A minibinder against a PilZ domain-containing protein

The target was a PilZ domain-containing protein from Desulfoluna, and the binder a 72-residue miniprotein. All structures and binding effects here are model predictions, and experiments might show otherwise.

Target sequence: MLDTILVKEDLQAFITCPSCHRVKEQDVSTFMGVECHVKIRCRCSCGHSFHVQLERRQFLRKDVSLPVVCKIEERGYRLSGTVTDLSQSGLRVRLVTSVPLEVGMRVDLSFHLDDRDHSLVEKFGTIRSISDLEVGMAFDSTQHYGKLGLYIEFH

Starting design: QFEFESEKLSEREKREIRRFSKRKEREFYEEAKRYAGGRASERRVRRVGMRFFYSYAQEHFKKKGIEFYPTQ

Modelled complex:
């Protein structure tokens, strides 16, 4: 059975060797990619090798202000708004207009980053929260190998 | 660093997987370096590239029945 270790927001983790019981505070930022969990192999200075599962509660969120178009094919909606909060796991949008929305609706998202190339991002998301014009969405995939992932990591 | 496991890989297959993986690792590093455009430290660029590589490799090899995991 793998021990599960919660990763701190600064991407540090306390890893305990099961053999010698030494505890090491380890920078695990290299391992924590787009997913909230990863299985790694560790080698203690005592020579023991073991596996742990790293987990973190949430991705780093960035405050942004990026125009976005949200399409909801289920209802035929095409909505304009602003991305106000962006992470590898999702985003928050402030919509221009109030329309009937429900948690669980699938949204096609299209927006440009404010990087040098004004990179286009097109992603699918699912509505997770609604408060007036503020809509929180989770991306259907957290694997962002392109410009979105790079934007989040470097801006 | 990374390691991989599969029940029945020949030594040739292991060498090919290592070669492929090192190439992909380099590709992610170069893309991160290009995007940063000199505005981030070499350590940060390497860290970001490695993160993307690990995520890619875990998904890529999972589809092939190969458990891939990073090592310290």
């Amino acid at each position: 059975m793998l021990d599960t270790i919660l990763v701190k927001e600064d991407l540090q983790a306390f890893i305990t060797c099961p053999s010698c019981h030494r505890v090491k505070e380890q920078d695990v930022s290299t391992f924590m990619g787009v997913e909230c969990h990863v299985k790694i192999r560790c080698r203690c200075s005592c020579g023991h090798s073991f596996h742990v599962q790293l987990e973190r509660r949430q991705f780093l969120r960035k405050d942004v202000s990026l125009p976005v178009v949200c399409k909801i094919e289920e209802r035929g909606y095409r909505l304009s708004g602003t991305v106000t909060d962006l992470s590898q796991s999702g985003l928050r949008v402030r919509l221009v207009t109030s329309v009937p929305l429900e948690v669980g609706m699938r949204v096609d998202l299209s927006f440009h980053l404010d990087d040098r190339d004004h990179s286009l991002v097109e992603k699918f998301g699912t509505i997770r929260s609604i408060s007036d014009l503020e809509v929180g969405m989770a991306f259907d995939s957290t694997q962002h190998y392109g410009k979105l992932g790079l934007y989040i990591e470097f801006h | 660093q990374f390691e991989f496991e599969s029940e029945k890989l020949s030594e040739r297959e292991k060498r090919e997987i290592r070669r492929f993986s090192k190439r992909k690792e380099r590709e992610f590093y170069e893309e991160a370096k290009r995007y940063a455009g000199g505005r981030a430290s070499e350590r940060r660029v390497r860290r970001v590239g490695m993160r993307f590589f690990y995520s890619y490799a875990q998904e890529h090899f999972k589809k092939k029945g190969i458990e891939f995991y990073p090592t310290q």

The binder's first helix laid Phe28, Ala32, Tyr35 and Ala36 against the target's C-terminal stretch, from Tyr145 to His155. Its second helix reached that stretch through Val48 and Phe52, and the target's Asp27 to Gly33 through Arg47, Arg51 and Tyr54. The binder's tail formed backbone hydrogen bonds with Arg41 on a target strand. Each trial mutated the incumbent, the best design up to that point.

1. Q58L lowered predicted affinity. In the binder's second helix, glutamine had only grazed the target's Val38 and Lys39, and leucine merely brushed Val38. It apparently gave up hydrogen-bonding capacity without finding useful hydrophobic burial.

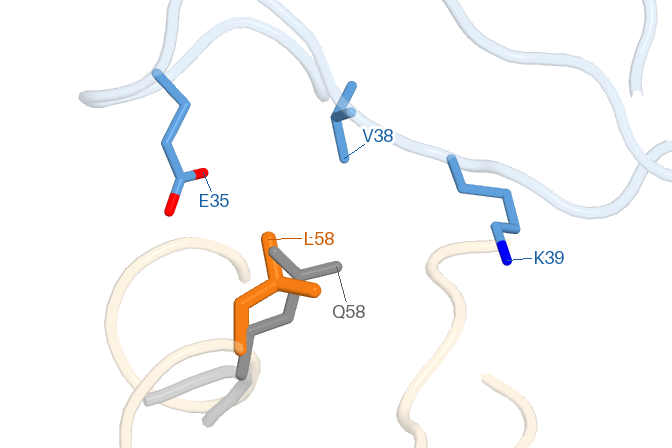
Q58L near the target's Glu35, Val38 and Lys39, with the old side chain gray, the new one orange and target residues blue. Only one of the repeated predictions is pictured each time, with dashes for its possible hydrogen bonds; the text counts only contacts that most of the models share.

2. F52Y was predicted to diminish binding greatly, and no reliable binding mode emerged. The phenylalanine had rested against the target's Tyr145, Gly149, Leu150 and Glu153. An added hydroxyl may be hard to accommodate in that enclosed site.

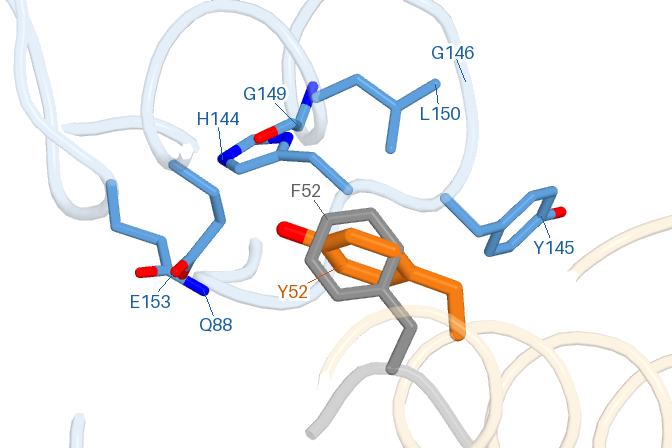
F52Y among the target's Tyr145, Gly149, Leu150 and Glu153.

3. With A32L, predicted affinity was far lower, and the binder could not be placed with confidence. Alanine in the first helix had lain against the target's Phe154, where there is probably too little room for leucine.

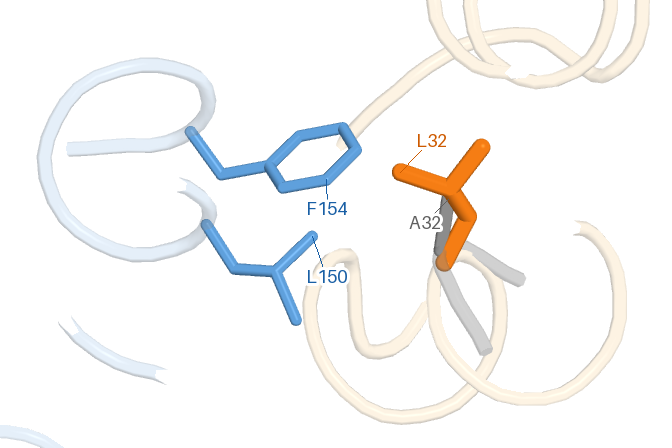
A32L, overlaid on the earlier design's pose, beside the target's Leu150 and Phe154.

4. A36V sharply reduced predicted affinity and left the complex uncertain. This alanine, one helical turn along, also touched the target's Phe154. Branched valine may have prevented the helix from approaching the ring closely.

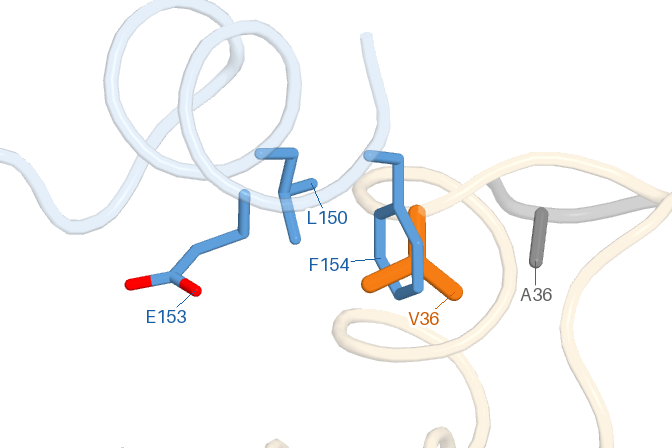
A36V, overlaid on the earlier design's pose, near the target's Glu153 and Phe154.

5. E5D+R34E+R47K+T71I was predicted to boost binding and became the incumbent. Lys47 still met the target's Ser29 and Thr30 but lacked arginine's salt bridge to Asp27. Asp5 lost the bridge to target Arg41, while Ile71 leaned on Arg43 instead of Arg41, and the binder's Glu3 gained a bridge to Arg43. Position 34 made no lasting contact either way. These exchanges neither clearly explained the gain nor singled out one mutation.

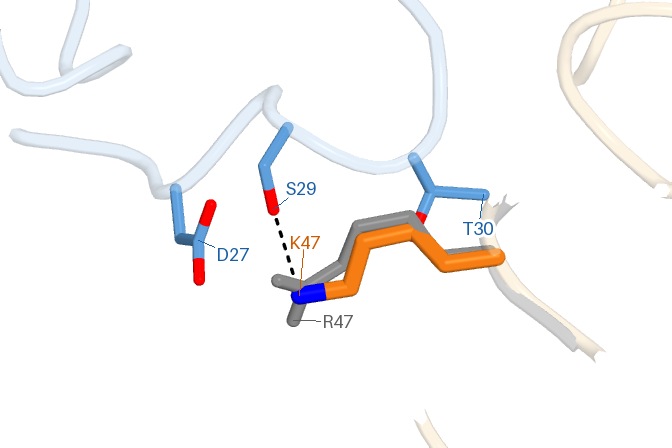
R47K beside the target's Asp27, Ser29 and Thr30.

6. F52Y, now on the new incumbent, gave lower predicted affinity. This time tyrosine settled in, touching the target's Val34 and hydrogen-bonding to the Gly149 backbone, but it lost Leu150. The binder's Ser55 also lost a hydrogen bond to target Glu35. The new polar contact seemingly did not repay the disturbed packing.

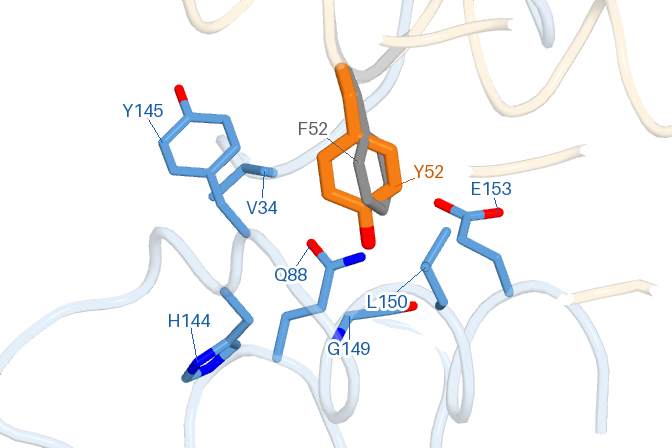
F52Y among the target's Val34, Tyr145, Gly149 and Leu150.

7. Predicted affinity was higher with F53A+Q58R, and both were carried forward. In the incumbent, Gln58 had hydrogen-bonded to the backbone of target Lys39; arginine instead formed a salt bridge with Glu35. The binder's Lys47 also paired with target Asp27. Position 53 stayed off the interface, so charge pairing by Arg58 was the likelier cause, though it was not tested alone.

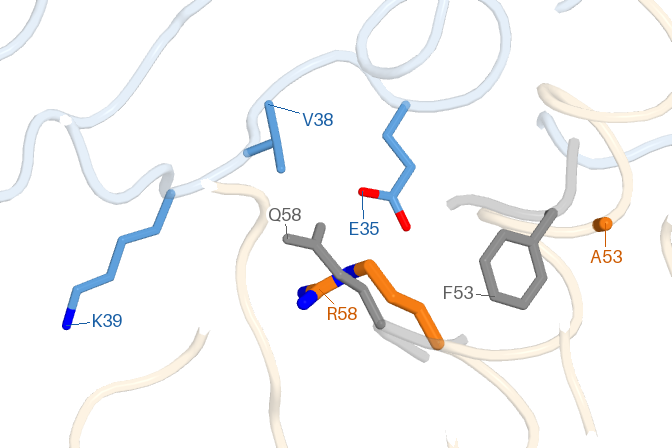
Q58R and F53A, with the target's Glu35, Val38 and Lys39.

8. P70F raised predicted affinity and joined the incumbent. Like proline, this tail phenylalanine touched the target's Phe31 and bonded to Arg41 through its backbone, although contact with Ile40 lapsed. In the second helix, Phe52 gained contact with target Val34. A larger aromatic surface against Phe31 may have helped, but the contacts alone did not settle this.

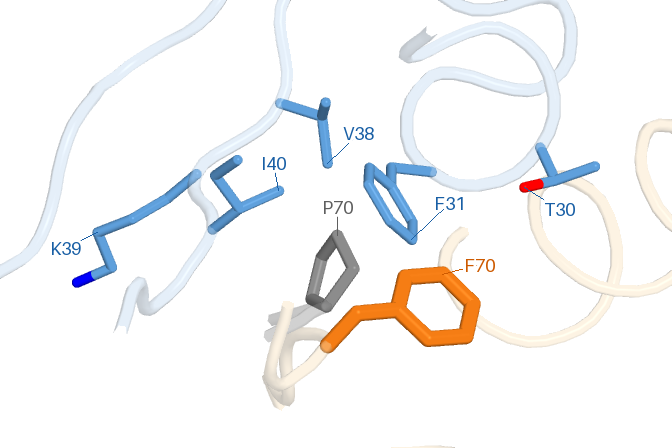
P70F beside the target's Phe31, Val38 and Ile40.

9. K8N+K63E left predicted affinity essentially unchanged, and the incumbent stayed. Neither binder position, one in the N-terminal loop and one late in the second helix, engaged the target before or after. Exposure to solvent probably made even a charge reversal tolerable.

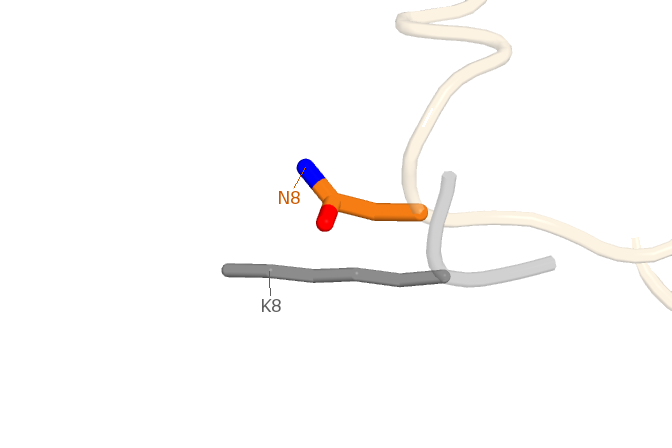
K8N, with no target residue close enough to be drawn.

10. With S21A+H60Y, predicted affinity was about the same, and neither mutation was kept. These positions, in the binder's first and second helices, had no persistent target contact with either the old or the new side chains.

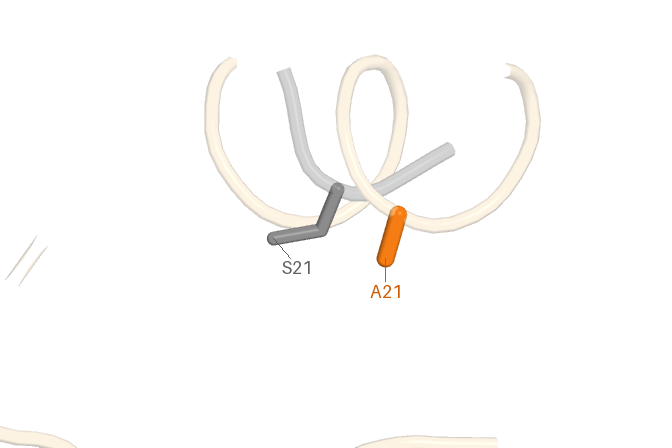
S21A, with no target residue near enough to show.

11. A32V+S55N+E59R+K63A was predicted to diminish binding severely. Ser55 had hydrogen-bonded to the target's Val34, Glu35 and Tyr145, whereas asparagine only rested against His144. Arg59 traded glutamate's bonds to target Gln143 and Tyr145 for one to the Thr142 backbone. Val32 touched target Leu150 as well as Phe154, and position 63 remained free. The disrupted polar network was a plausible cause, but no mutation was isolated.

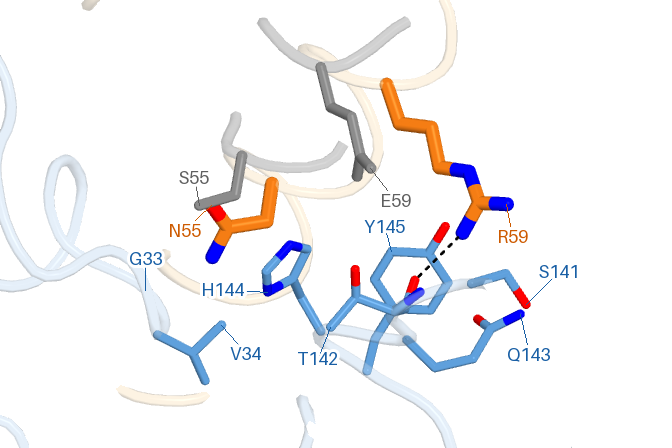
S55N and E59R near the target's Val34, Thr142, Gln143, His144 and Tyr145.

12. Predicted affinity was far lower for F28A+A32V+Y35L+Q72H, which yielded no dependable complex. Phe28 had met the target's Tyr145, Ala32 its Phe154, and Tyr35 its Asp115 and C-terminal helix. Gln72 had engaged target Gln26, Phe31 and Arg41. Removing aromatic rings while enlarging a close-set alanine may have spoiled the first helix's fit, though the blame could not be apportioned.

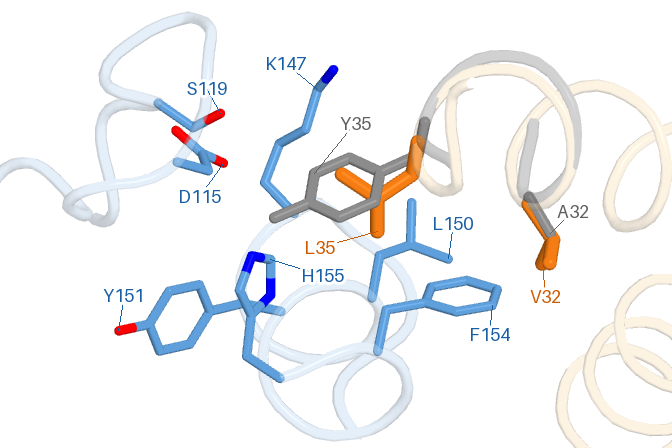
Y35L and A32V, overlaid on the earlier design's pose, near the target's Asp115, Leu150, Tyr151 and Phe154.

13. F52L+Y54T lowered predicted affinity. Leu52 retained the target's Val34 and Tyr145 but no longer reached Gly149, Leu150 or Glu153. Thr54 touched target Gly33 in place of Thr30, and the binder's Lys47 and Arg51 lost their hydrogen bonds to Ser29. The smaller side chains probably filled the interface less well, and new contacts at the binder's N-terminus did not compensate.

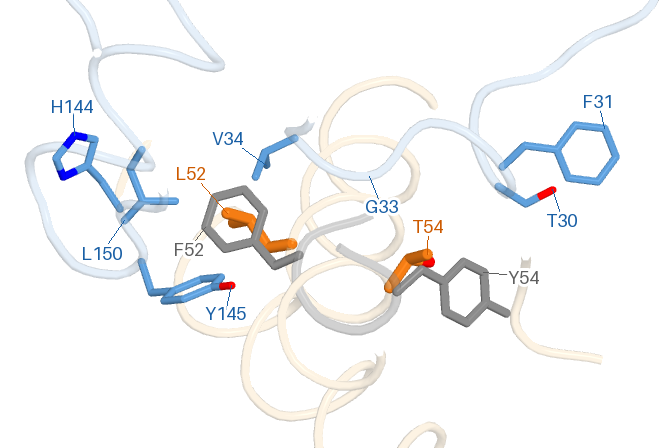
F52L and Y54T near the target's Thr30, Gly33, Val34, Tyr145 and Leu150.

14. F28L+R39Y brought a large drop in predicted affinity. Leucine scarcely reached the target's Tyr145, against which phenylalanine had packed. Tyr39, in the loop between the helices, removed a like-charge approach to target Arg116 but made little contact itself. The binder's Ser55 lost its bonds to target Val34 and Glu35. Lost aromatic packing may have outweighed any electrostatic relief.

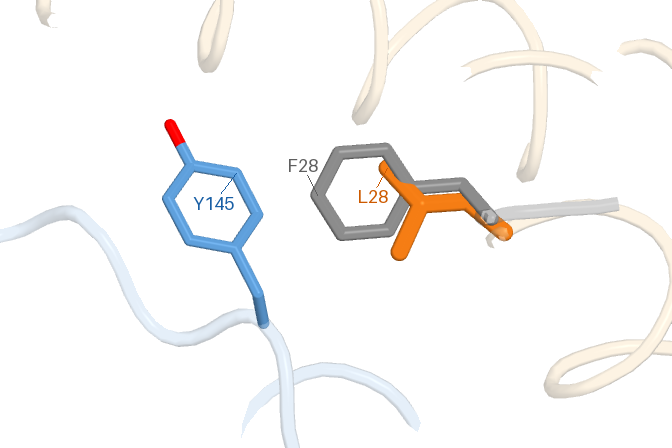
F28L beside the target's Tyr145.

15. R58N+E59R was predicted to diminish binding greatly. Arg58 had bridged to the target's Glu35, bonded to the Phe31 and Met32 backbones and lain against Val38; the shorter, neutral asparagine held none of these. Arg59 kept a hydrogen bond to target Gln143 but not Tyr145. Either mutation could have contributed, and E59R had also featured in trial 11.

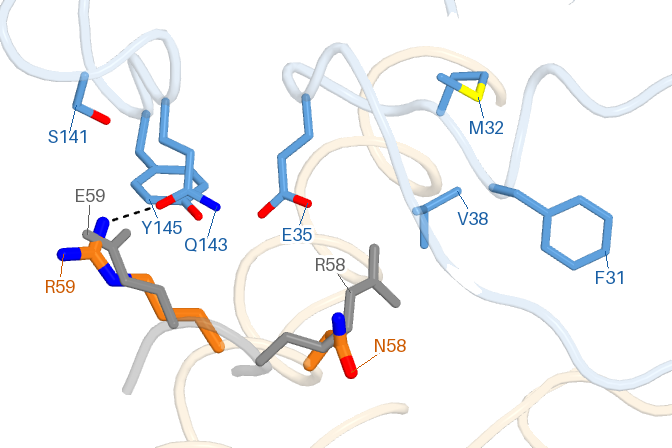
R58N and E59R near the target's Phe31, Met32, Glu35, Gln143 and Tyr145.

16. With F70Y, predicted affinity was lower. The ring still met the target's Phe31, but the backbone hydrogen bond to Arg41 disappeared, as did the bonds from binder Lys47 and Arg51 to target Ser29. Accommodating the hydroxyl may have shifted the tail out of alignment with the target strand.

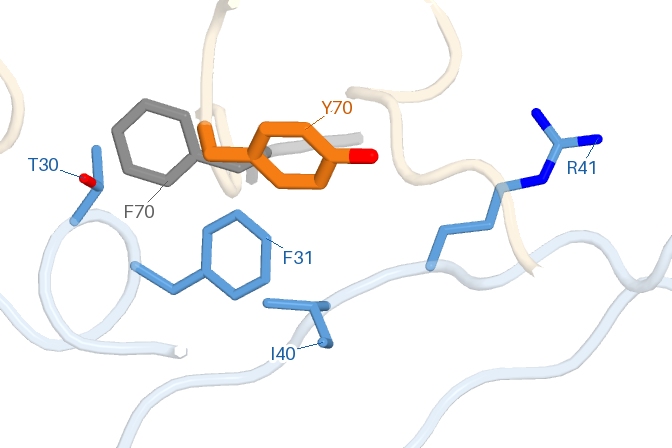
F70Y beside the target's Phe31, Ile40 and Arg41.

17. E3D+A40L+E59I+Q72I reduced predicted affinity. Ile72 lost the hydrogen bond to target Gln26, yet gained packing with Ile40 and Cys42 and a backbone bond to Arg43. Ile59 replaced hydrogen bonds to target Gln143 and Tyr145 with packing against Glu35 and Gln143. Leu40 still touched target Phe154, but the binder's Ala36 no longer did, and position 3 remained unengaged. Losses along the helices may have outweighed the tail's added contacts.

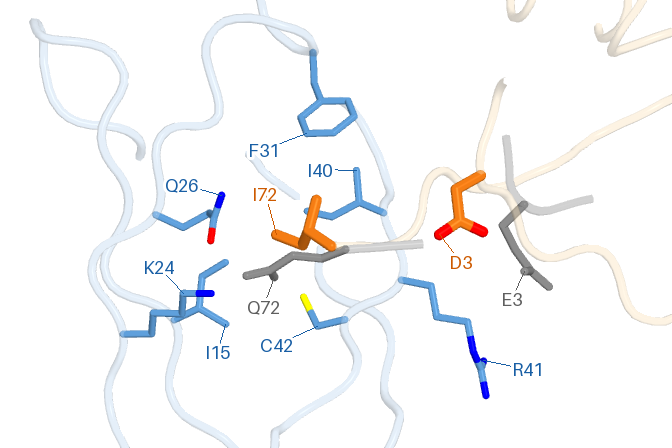
Q72I and E3D, with the target's Gln26, Phe31, Ile40, Arg41 and Cys42.

18. Y35G was predicted to diminish binding. Tyrosine had hydrogen-bonded to the target's Asp115 and spread across Lys147, Leu150, Tyr151, Phe154 and His155. Glycine made only glancing contact with Phe154 and His155. The missing ring probably accounted for the loss, and glycine's flexibility may also have weakened the helix.

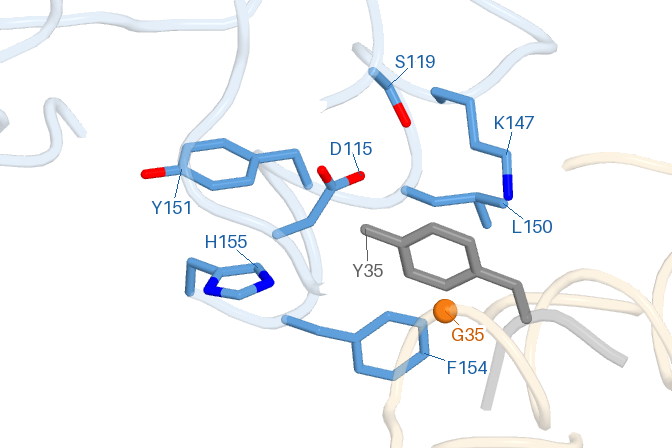
Y35G near the target's Asp115, Lys147, Leu150, Tyr151, Phe154 and His155.

The best design overall came from trial 8 and carried E5D+R34E+R47K+F53A+Q58R+P70F+T71I. Its predicted affinity was far higher than that of the starting design, and its interface was modelled with confidence.

Final design: QFEFDSEKLSEREKREIRRFSKRKEREFYEEAKEYAGGRASERRVRKVGMRFAYSYAREHFKKKGIEFYFIQ

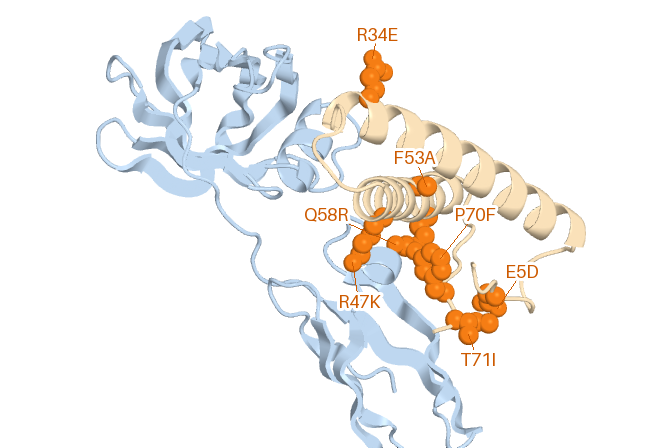
The whole final complex, with the target pale blue, the binder pale orange and side chains that differ from the start as orange spheres.

Against the target's C-terminal stretch, the predictions favored aromatic side chains interspersed with small ones: binder Phe28 on Tyr145, Tyr35 reaching Asp115, Phe52 between Val34 and Leu150, and alanines at 32 and 36 against Phe154. Along the second helix, they favored polar partners: Lys47 for the target's Asp27 and Ser29, Arg51 for Glu153, Ser55 and a long, positive Arg58 for Glu35, and Glu59 for Gln143 and Tyr145. In the tail, they favored Phe70 against the target's Phe31, with backbone pairing to Arg41.

The predictions argued against enlarging the binder's alanines at 32 or 36, adding a hydroxyl at 52 or 70, removing the ring at 35, and placing leucine at 58. Smaller residues at 28 and 52, and replacements at 55 and 59, also accompanied lower predicted affinity, though only in combination with other mutations. The changes tried at the uninvolved binder positions 8, 21, 60 and 63 offered no predicted gain.